# Variants of a nanobody against a tick histamine-binding protein

The target is the male-specific histamine-binding salivary protein of Rhipicephalus appendiculatus.

Target sequence: NPTWANEAKLGSYQDAWKSLQQDQNKRYYLAQATQTTDGVWGEEFTCVSVTAEKIGKKKLNATILYKNKHLTDLKESHETITVWKAYDYTTENGIKYETQGTRTQTFEDVFVFSDYKNCDVIFVPKERGSDEGDYELWVSEDKIDKIPDCCKFTMAYFAQQQEKTVRNVYTDSSCKPAPAQN

Starting nanobody, numbered sequentially rather than by an antibody scheme: QVQLVESGGGLVQPGGSLRLSCAASGRIIIFSSNYSLAWFRQAPGQGLEAVATINQKDGSRYYADSVKGRFTISRDNSKNTLYLQMNSLRAEDTAVYYCAALKDGPIVRLYWGQGTLVTVSS

In silico complex, binder last:
């Protein structure tokens, strides 16, 4: 298991459903990541963000916006989010994304840390059950322009333990979608 | 290469005070607006806890709820040194305290000290 996969020591920071409920009604941006390619978002992805709507018990319908090296405008991905238990936890410490459409892709990610207010650090395993993988820092729209240092330190600490290079994915205000008209 | 060295830990009675220091060497990192500086602690059998941070770019500070009003983070850029003033110490403050520096940029880098032990006991 990764060093952070210790429910006795860190489980209070790793409650997936508690974090997802705080994320509702707010856009979260992928501020930093260690990988440069994603099966859905493509190569050299940037400007990744998510909004989600509850559609059932511990189940969300998510809209993800992103750019990559081949895109000039934000593209959408629609995904179903549920929670799961990783590393023999007694509480759900993971999230499962399933893409909607003709080809379903499934990603089983794990919470490393959440402050339940501003940011989440997420582990993206290389393959199911792997101790190796990538790290992501997700930050609420309220803080994306001035990310709390605790969030950045936490991301860097865990990424560096696995010798991963952290890059910024949120580049500037052009990543923000146009406001909804009312 | 950056090296961070903590000092000032030790044994202190509840209600007492200590001042931790963190000297940076190798490069002048305290003066750079690209750095954020922090104190973390790890109590026996516990995970790491962020105690206090200071952002060099705008001077903004953070304190964990458990230490607000008792601890003060500060720096002396002329000495390339970060400080943590710890007042009204309690038994639950017993931990190894670590100094950390986070360099923002095209590549994000974290520097971490070896730690200094603080024991709060009668």
């Amino acid at each position: 298991n990764p060093t952070w996969a210790n429910e006795a020591k860190l489980g209070s920071y790793q409650d997936a459903w508690k974090s997802l409920q705080q994320d509702q009604n707010k856009r979260y941006y992928l501020a930093q990541a260690t990988q440069t390619t994603d099966g859905v978002w493509g190569e050299e992805f940037t400007c990744v963000s998510v909004t989600a709507e509850k559609i059932g018990k511990k189940k969300l319908n998510a809209t993800i916006l992103y750019k990559n090296k081949h895109l000039t405008d934000l593209k959408e991905s629609h995904e179903t989010i549920t929670v799961w238990k990783a590393y023999d936890y007694t509480t759900e410490n993971g999230i499962k994304y399933e893409t909607q459409g003709t080809r379903t892709q499934t990603f089983e990610d794990v919470f490393v840390f959440s402050d339940y207010k501003n940011c989440d650090v997420i582990f993206v395993p290389k393959e199911r059950g792997s101790d190796e993988g990538d790290y992501e820092l997700w930050v609420s729209e309220d803080k994306i322009d001035k990310i709390p240092d605790c969030c950045k330190f936490t991301m860097a600490y865990f990424a560096q333990q696995q010798e991963k290079t952290v890059r910024n994915v949120y580049t500037d205000s052009s990543c923000k979608p146009a406001p909804a008209q009312n | 290469q950056v090296q961070l060295v903590e000092s000032g830990g030790g044994l202190v009675q509840p209600g007492g005070s200590l001042r931790l220091s963190c000297a940076a060497s190798g490069r002048i990192i305290i003066f750079s607006s690209n750095y954020s500086l922090a104190w973390f602690r790890q109590a026996p059998g516990q995970g790491l806890e962020a105690v206090a941070t200071i952002n060099q770019k705008d001077g903004s500070r953070y304190y964990a709820d458990s230490v607000k009003g008792r601890f003060t983070i500060s720096r002396d850029n002329s000495k390339n040194t970060l400080y943590l003033q710890m007042n009204s110490l309690r038994a639950e403050d017993t931990a190894v305290y670590y100094c950390a520096a986070l360099k923002d940029g095209p590549i994000v880098r974290l520097y971490w000290g070896q730690g200094t032990l603080v024991t709060v006991s009668s």

All structures and outcomes here come from computation, not from measurement.

## N55D and D104Q

Q: Is there any binding benefit from N55D and D104Q in the nanobody?

A: Neither benefit nor harm is predicted, so the start remains the running best. In CDR2, Asn55 hydrogen-bonds to target Asp149. Asp55 instead forms a salt bridge with target Lys146, but sits near Asp149's like charge, which may offset the gain. In CDR3, Gln104 adds a hydrogen bond to target Lys152.

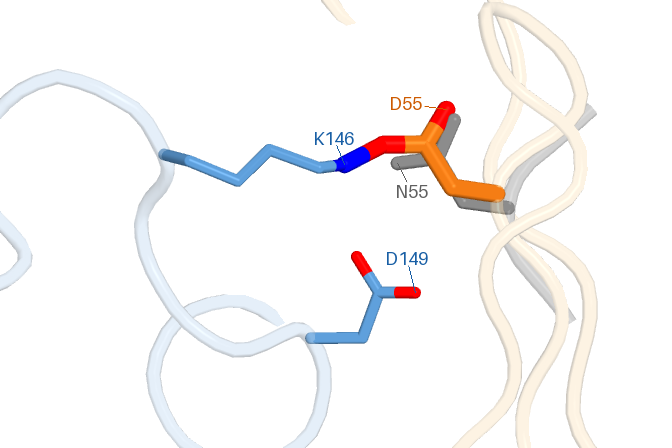
N55D near target Lys146 and Asp149, with the old side chain gray, the new one orange and target residues blue. Throughout, dashed lines are the polar contacts of just the one model drawn; the text follows the consensus of the predictions, so the two can differ.

## I29F, N55S and R61T

Q: Is binding gained or reduced with I29F, N55S and R61T?

A: Reduced, in the model. Ser55 only grazes target Asp149, losing the hydrogen bond, and binder Trp112 leaves target Tyr157. These losses may explain the decline, since positions 29 and 61 make no lasting contact.

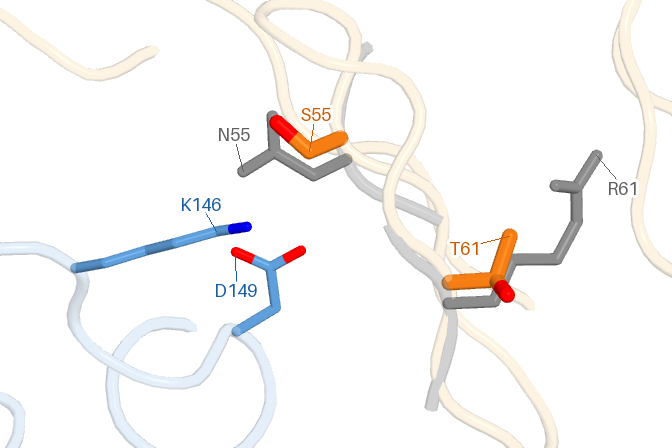
N55S and R61T, with target Lys146 and Asp149.

## N55Y and L102M

Q: If we introduce N55Y and L102M, should the binder improve?

A: No, expect a decline. Tyr55 lies against target Lys146 and Asp149 and bonds to the Ile147 backbone, while Met102 keeps leucine's contacts. However, binder Ser36 loses its bond to Asp149 and its packing on target Phe153, so the new side chains may unsettle their neighbours.

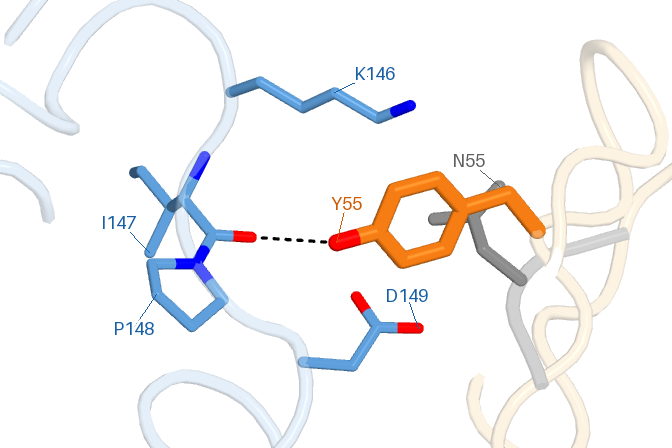
N55Y beside target Lys146, Ile147, Pro148 and Asp149.

## S36I and N55D

Q: What's the verdict on S36I with N55D?

A: Favourable: predicted binding improves, and this mutant becomes the running best. In CDR1, Ile36 gives up serine's hydrogen bond to target Asp149 but still rests against that residue and Phe153. Binder Thr53 now bonds to Asp149, and Asp55 pairs with target Lys146. A larger nonpolar side chain plausibly suits the Phe153 ring, though neither swap is tested alone.

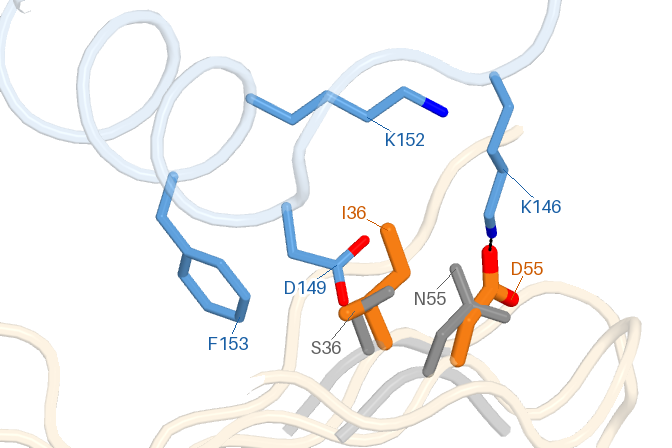
S36I and N55D, with target Lys146, Asp149 and Phe153.

## I29L and R109K

Q: Do I29L and R109K bring any binding benefit?

A: No benefit and no harm are predicted. Position 29 still has no stable contact, and Lys109, like arginine, only brushes target Gln160. New contacts elsewhere, with target Thr165 and Asn168, bring no evident advantage.

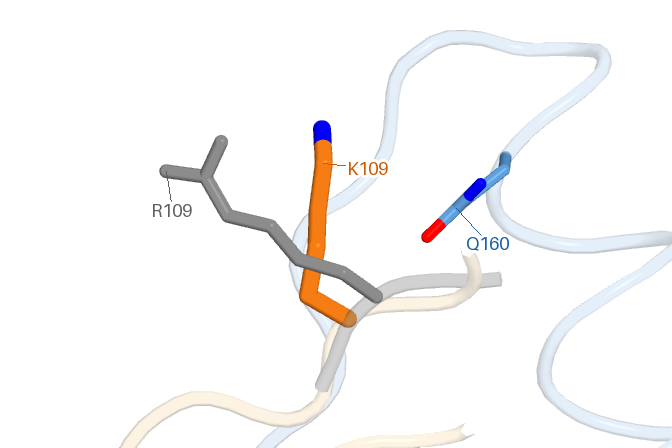
R109K near target Gln160.

## T53R and L102V

Q: Do T53R and L102V strengthen or weaken binding?

A: They weaken predicted binding greatly. The model cannot place this mutant reliably, so only the old contacts guide us. Arginine may be too long for the spot where Thr53 meets target Asp149, and valine too short to replace Leu102 against target Lys152 and Phe153.

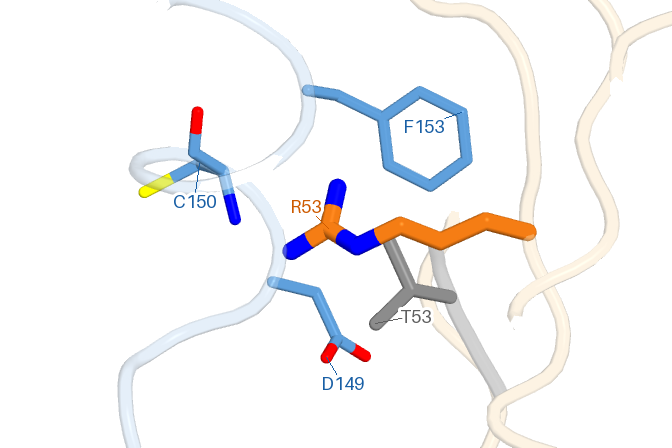
T53R, with target Asp149, Cys150 and Phe153.

## I30T and P106E

Q: Should we expect a better binder with I30T and P106E?

A: Yes, improvement is expected, and both swaps join the running best. Pro106 only skims target Val166, while Glu106 and either residue at 30 have no steady partner on the target. The contacts do not explain this gain.

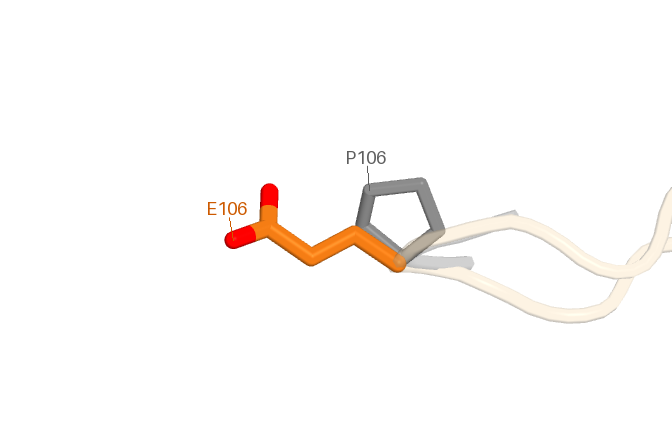
P106E, with no target residue close enough to draw.

## S33P, I36V and D104E

Q: How do S33P, I36V and D104E fare?

A: They are neutral, with computed binding about unchanged. Val36 keeps isoleucine's packing partners, and position 33 stays out of the interface. In the running best, Asp104 now has a salt bridge to target Lys152, which Glu104 preserves. Similar chemistry seems tolerated at both contact sites.

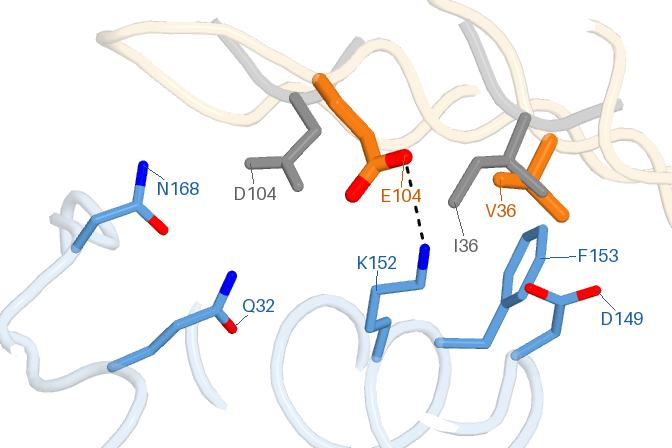
I36V and D104E, with target Asp149, Lys152, Phe153 and Asn168.

## D104S and R109K

Q: Any binding benefit from D104S and R109K?

A: None; the pair is a predicted liability. Ser104 loses aspartate's links to target Lys152 and Asn168, while Lys109 remains marginal. Since R109K appears harmless alongside I29L, the swap at 104 is the likelier cause.

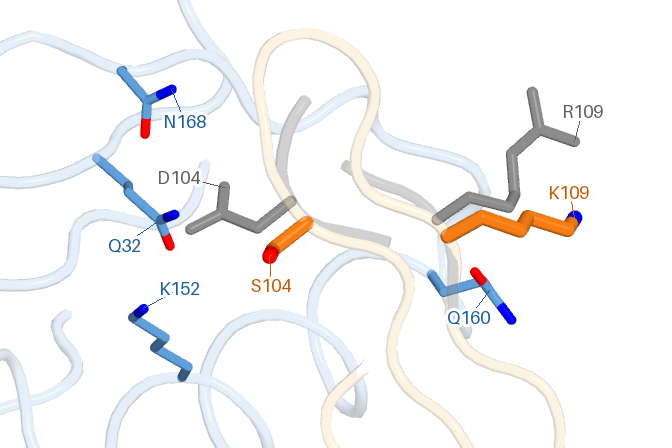
D104S and R109K, with target Lys152, Gln160 and Asn168.

## I36T and R109S

Q: Is binding gained or reduced with I36T and R109S?

A: Reduced, by prediction. Thr36 still meets target Asp149 and Phe153 but offers less nonpolar surface, and Ser109 loses a faint contact with target Gln160. Binder Ser60 and Asp104 also lose their links to target Lys146 and Lys152, respectively. Either swap could be responsible.

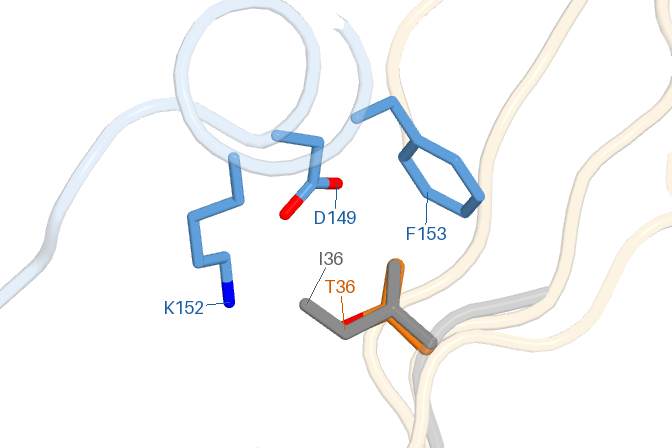
I36T near target Asp149, Lys152 and Phe153.

## I36S and D55S

Q: If we introduce I36S and D55S, should we expect improvement?

A: No, expect a steep decline. Both serines hydrogen-bond to target Asp149, but isoleucine's bulk and Asp55's salt bridge are gone, as are the bonds from binder Thr53 and Ser60. The new hydrogen bonds apparently cannot compensate, perhaps because water satisfies such groups about as well.

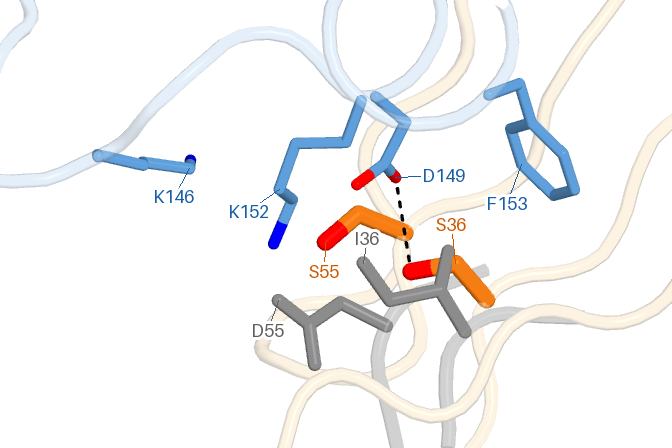
I36S and D55S, with target Lys146, Asp149 and Phe153.

## I36N and D55N

Q: What's the verdict on I36N with D55N?

A: Very unfavourable, with much weaker predicted binding. No dependable arrangement of the complex emerges. A polar amide probably replaces Ile36 poorly beside target Phe153, and neutral Asn55 cannot keep the salt bridge to target Lys146.

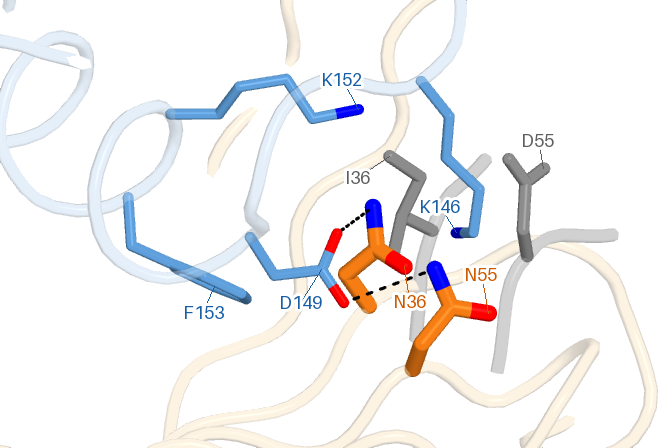
I36N and D55N, with target Lys146, Asp149 and Phe153.

## L37W, A101Y and R109Y

Q: Does binding benefit from L37W, A101Y and R109Y?

A: No, they are a severe predicted liability. Beforehand, Leu37 and Ala101 scarcely reach target Phe153, and Arg109 scarcely reaches target Gln160. Three bulky aromatics may distort the binding face, but the mutant's placement is too uncertain to tell.

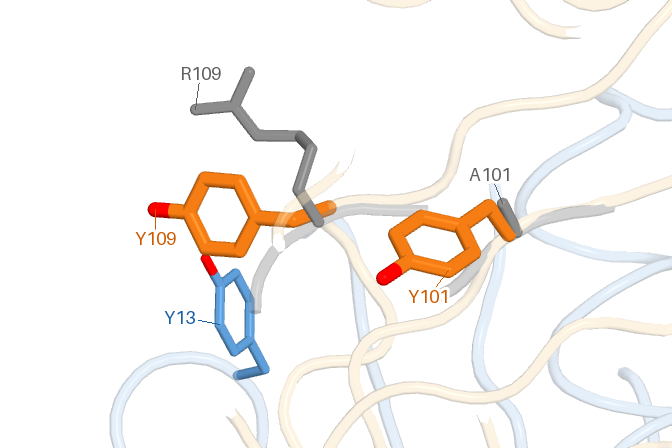
R109Y and A101Y, with target Tyr13 and the old binder laid onto the new pose.

## I28N, I36T and D55H

Q: Does binding rise or fall with I28N, I36T and D55H?

A: Neither; it is about unchanged in the model. Asn28 makes no lasting contact, Thr36 touches target Phe153, and His55 packs against and bonds to target Asp149. Removing the like-charge pairing may balance the lost links to target Lys146. Threonine at 36 therefore does not always bring a decline.

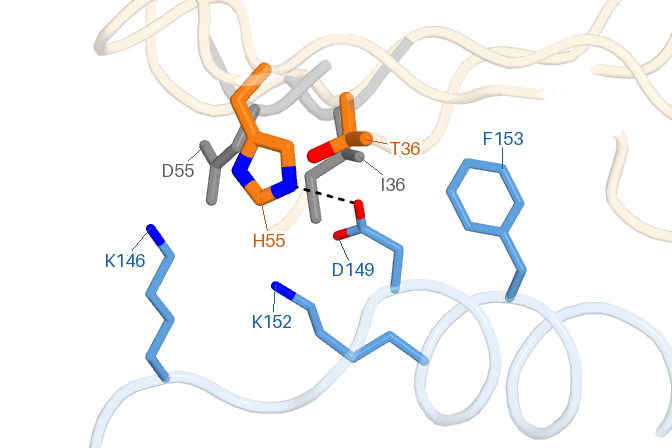
I36T and D55H, with target Lys146, Asp149 and Phe153.

## Q56L, D104Q and R109K

Q: Should the binder improve with Q56L, D104Q and R109K?

A: Yes, a slight improvement is expected, making this mutant the running best. Gln104 exchanges aspartate's salt bridge and its bond to target Asn168 for packing and a hydrogen bond on target Lys152. Leu56 has no stable contact and Lys109 hardly any. No single swap can take the credit.

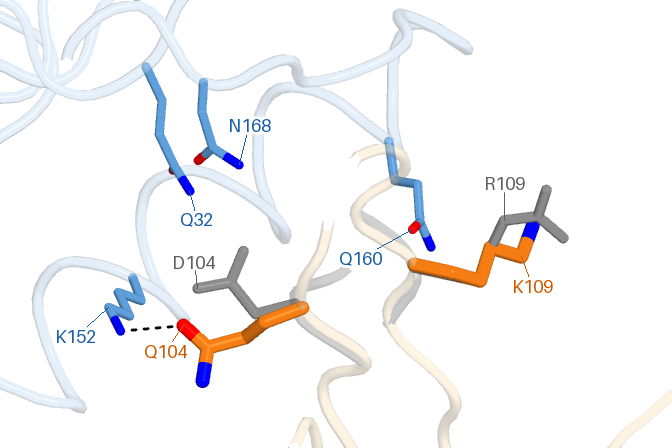
D104Q and R109K, with target Lys152, Gln160 and Asn168.

## I28N, Y35I and K57A

Q: What's the verdict on I28N, Y35I and K57A?

A: Neutral: predicted binding is about the same, and the running best stands. None of these positions engages the target consistently before or after, which probably explains the tolerance.

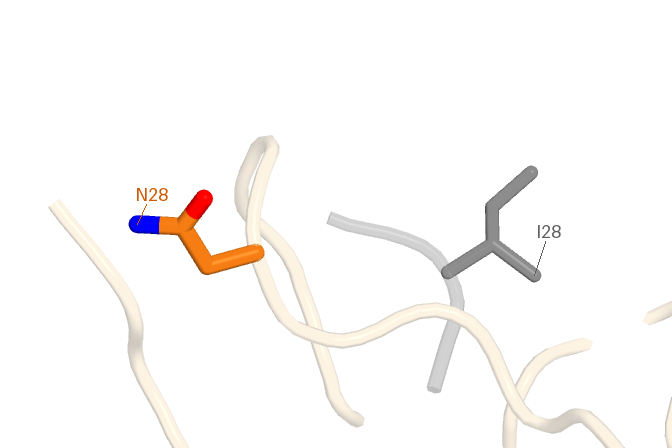
I28N, with the old binder laid onto the new pose and no target residue near enough to draw.

## What the target wants from a binder

The best design overall carries I30T, S36I, N55D, Q56L, D104Q, P106E and R109K. It ranks far above the start, with a confidently predicted interface.

Final sequence: QVQLVESGGGLVQPGGSLRLSCAASGRIITFSSNYILAWFRQAPGQGLEAVATIDLKDGSRYYADSVKGRFTISRDNSKNTLYLQMNSLRAEDTAVYYCAALKQGEIVKLYWGQGTLVTVSS

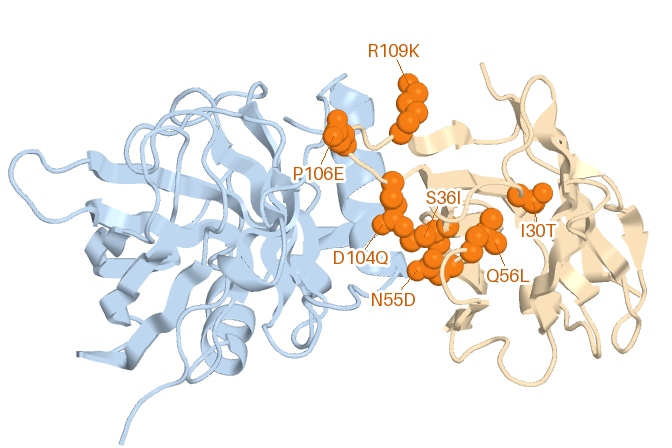
The whole final complex, with the target pale blue, the binder pale orange and side chains that differ from the start as orange spheres.

The predictions favour a nonpolar surface against the target's helix. Binder Ile36, Ala38, Phe40, Leu102 and Leu110 surround target Phe153, while binder Leu48, Leu110 and Trp112 cover target Tyr157. Position 36 does best with isoleucine or valine, and threonine gives mixed results.

Around that patch, they favour polar partners: binder Thr53 for target Asp149, and binder Asp55, Asp58 and Ser60 for target Lys146, although histidine at 55 is tolerated in one combination. Position 104 appears to need a side chain that engages target Lys152, whether aspartate, glutamate or glutamine.

The predictions argue against serine or asparagine at 36, serine or tyrosine at 55, serine at 104, Arg53 with Val102, and aromatics together at 37, 101 and 109. Because every mutant combines swaps, these preferences remain inferences.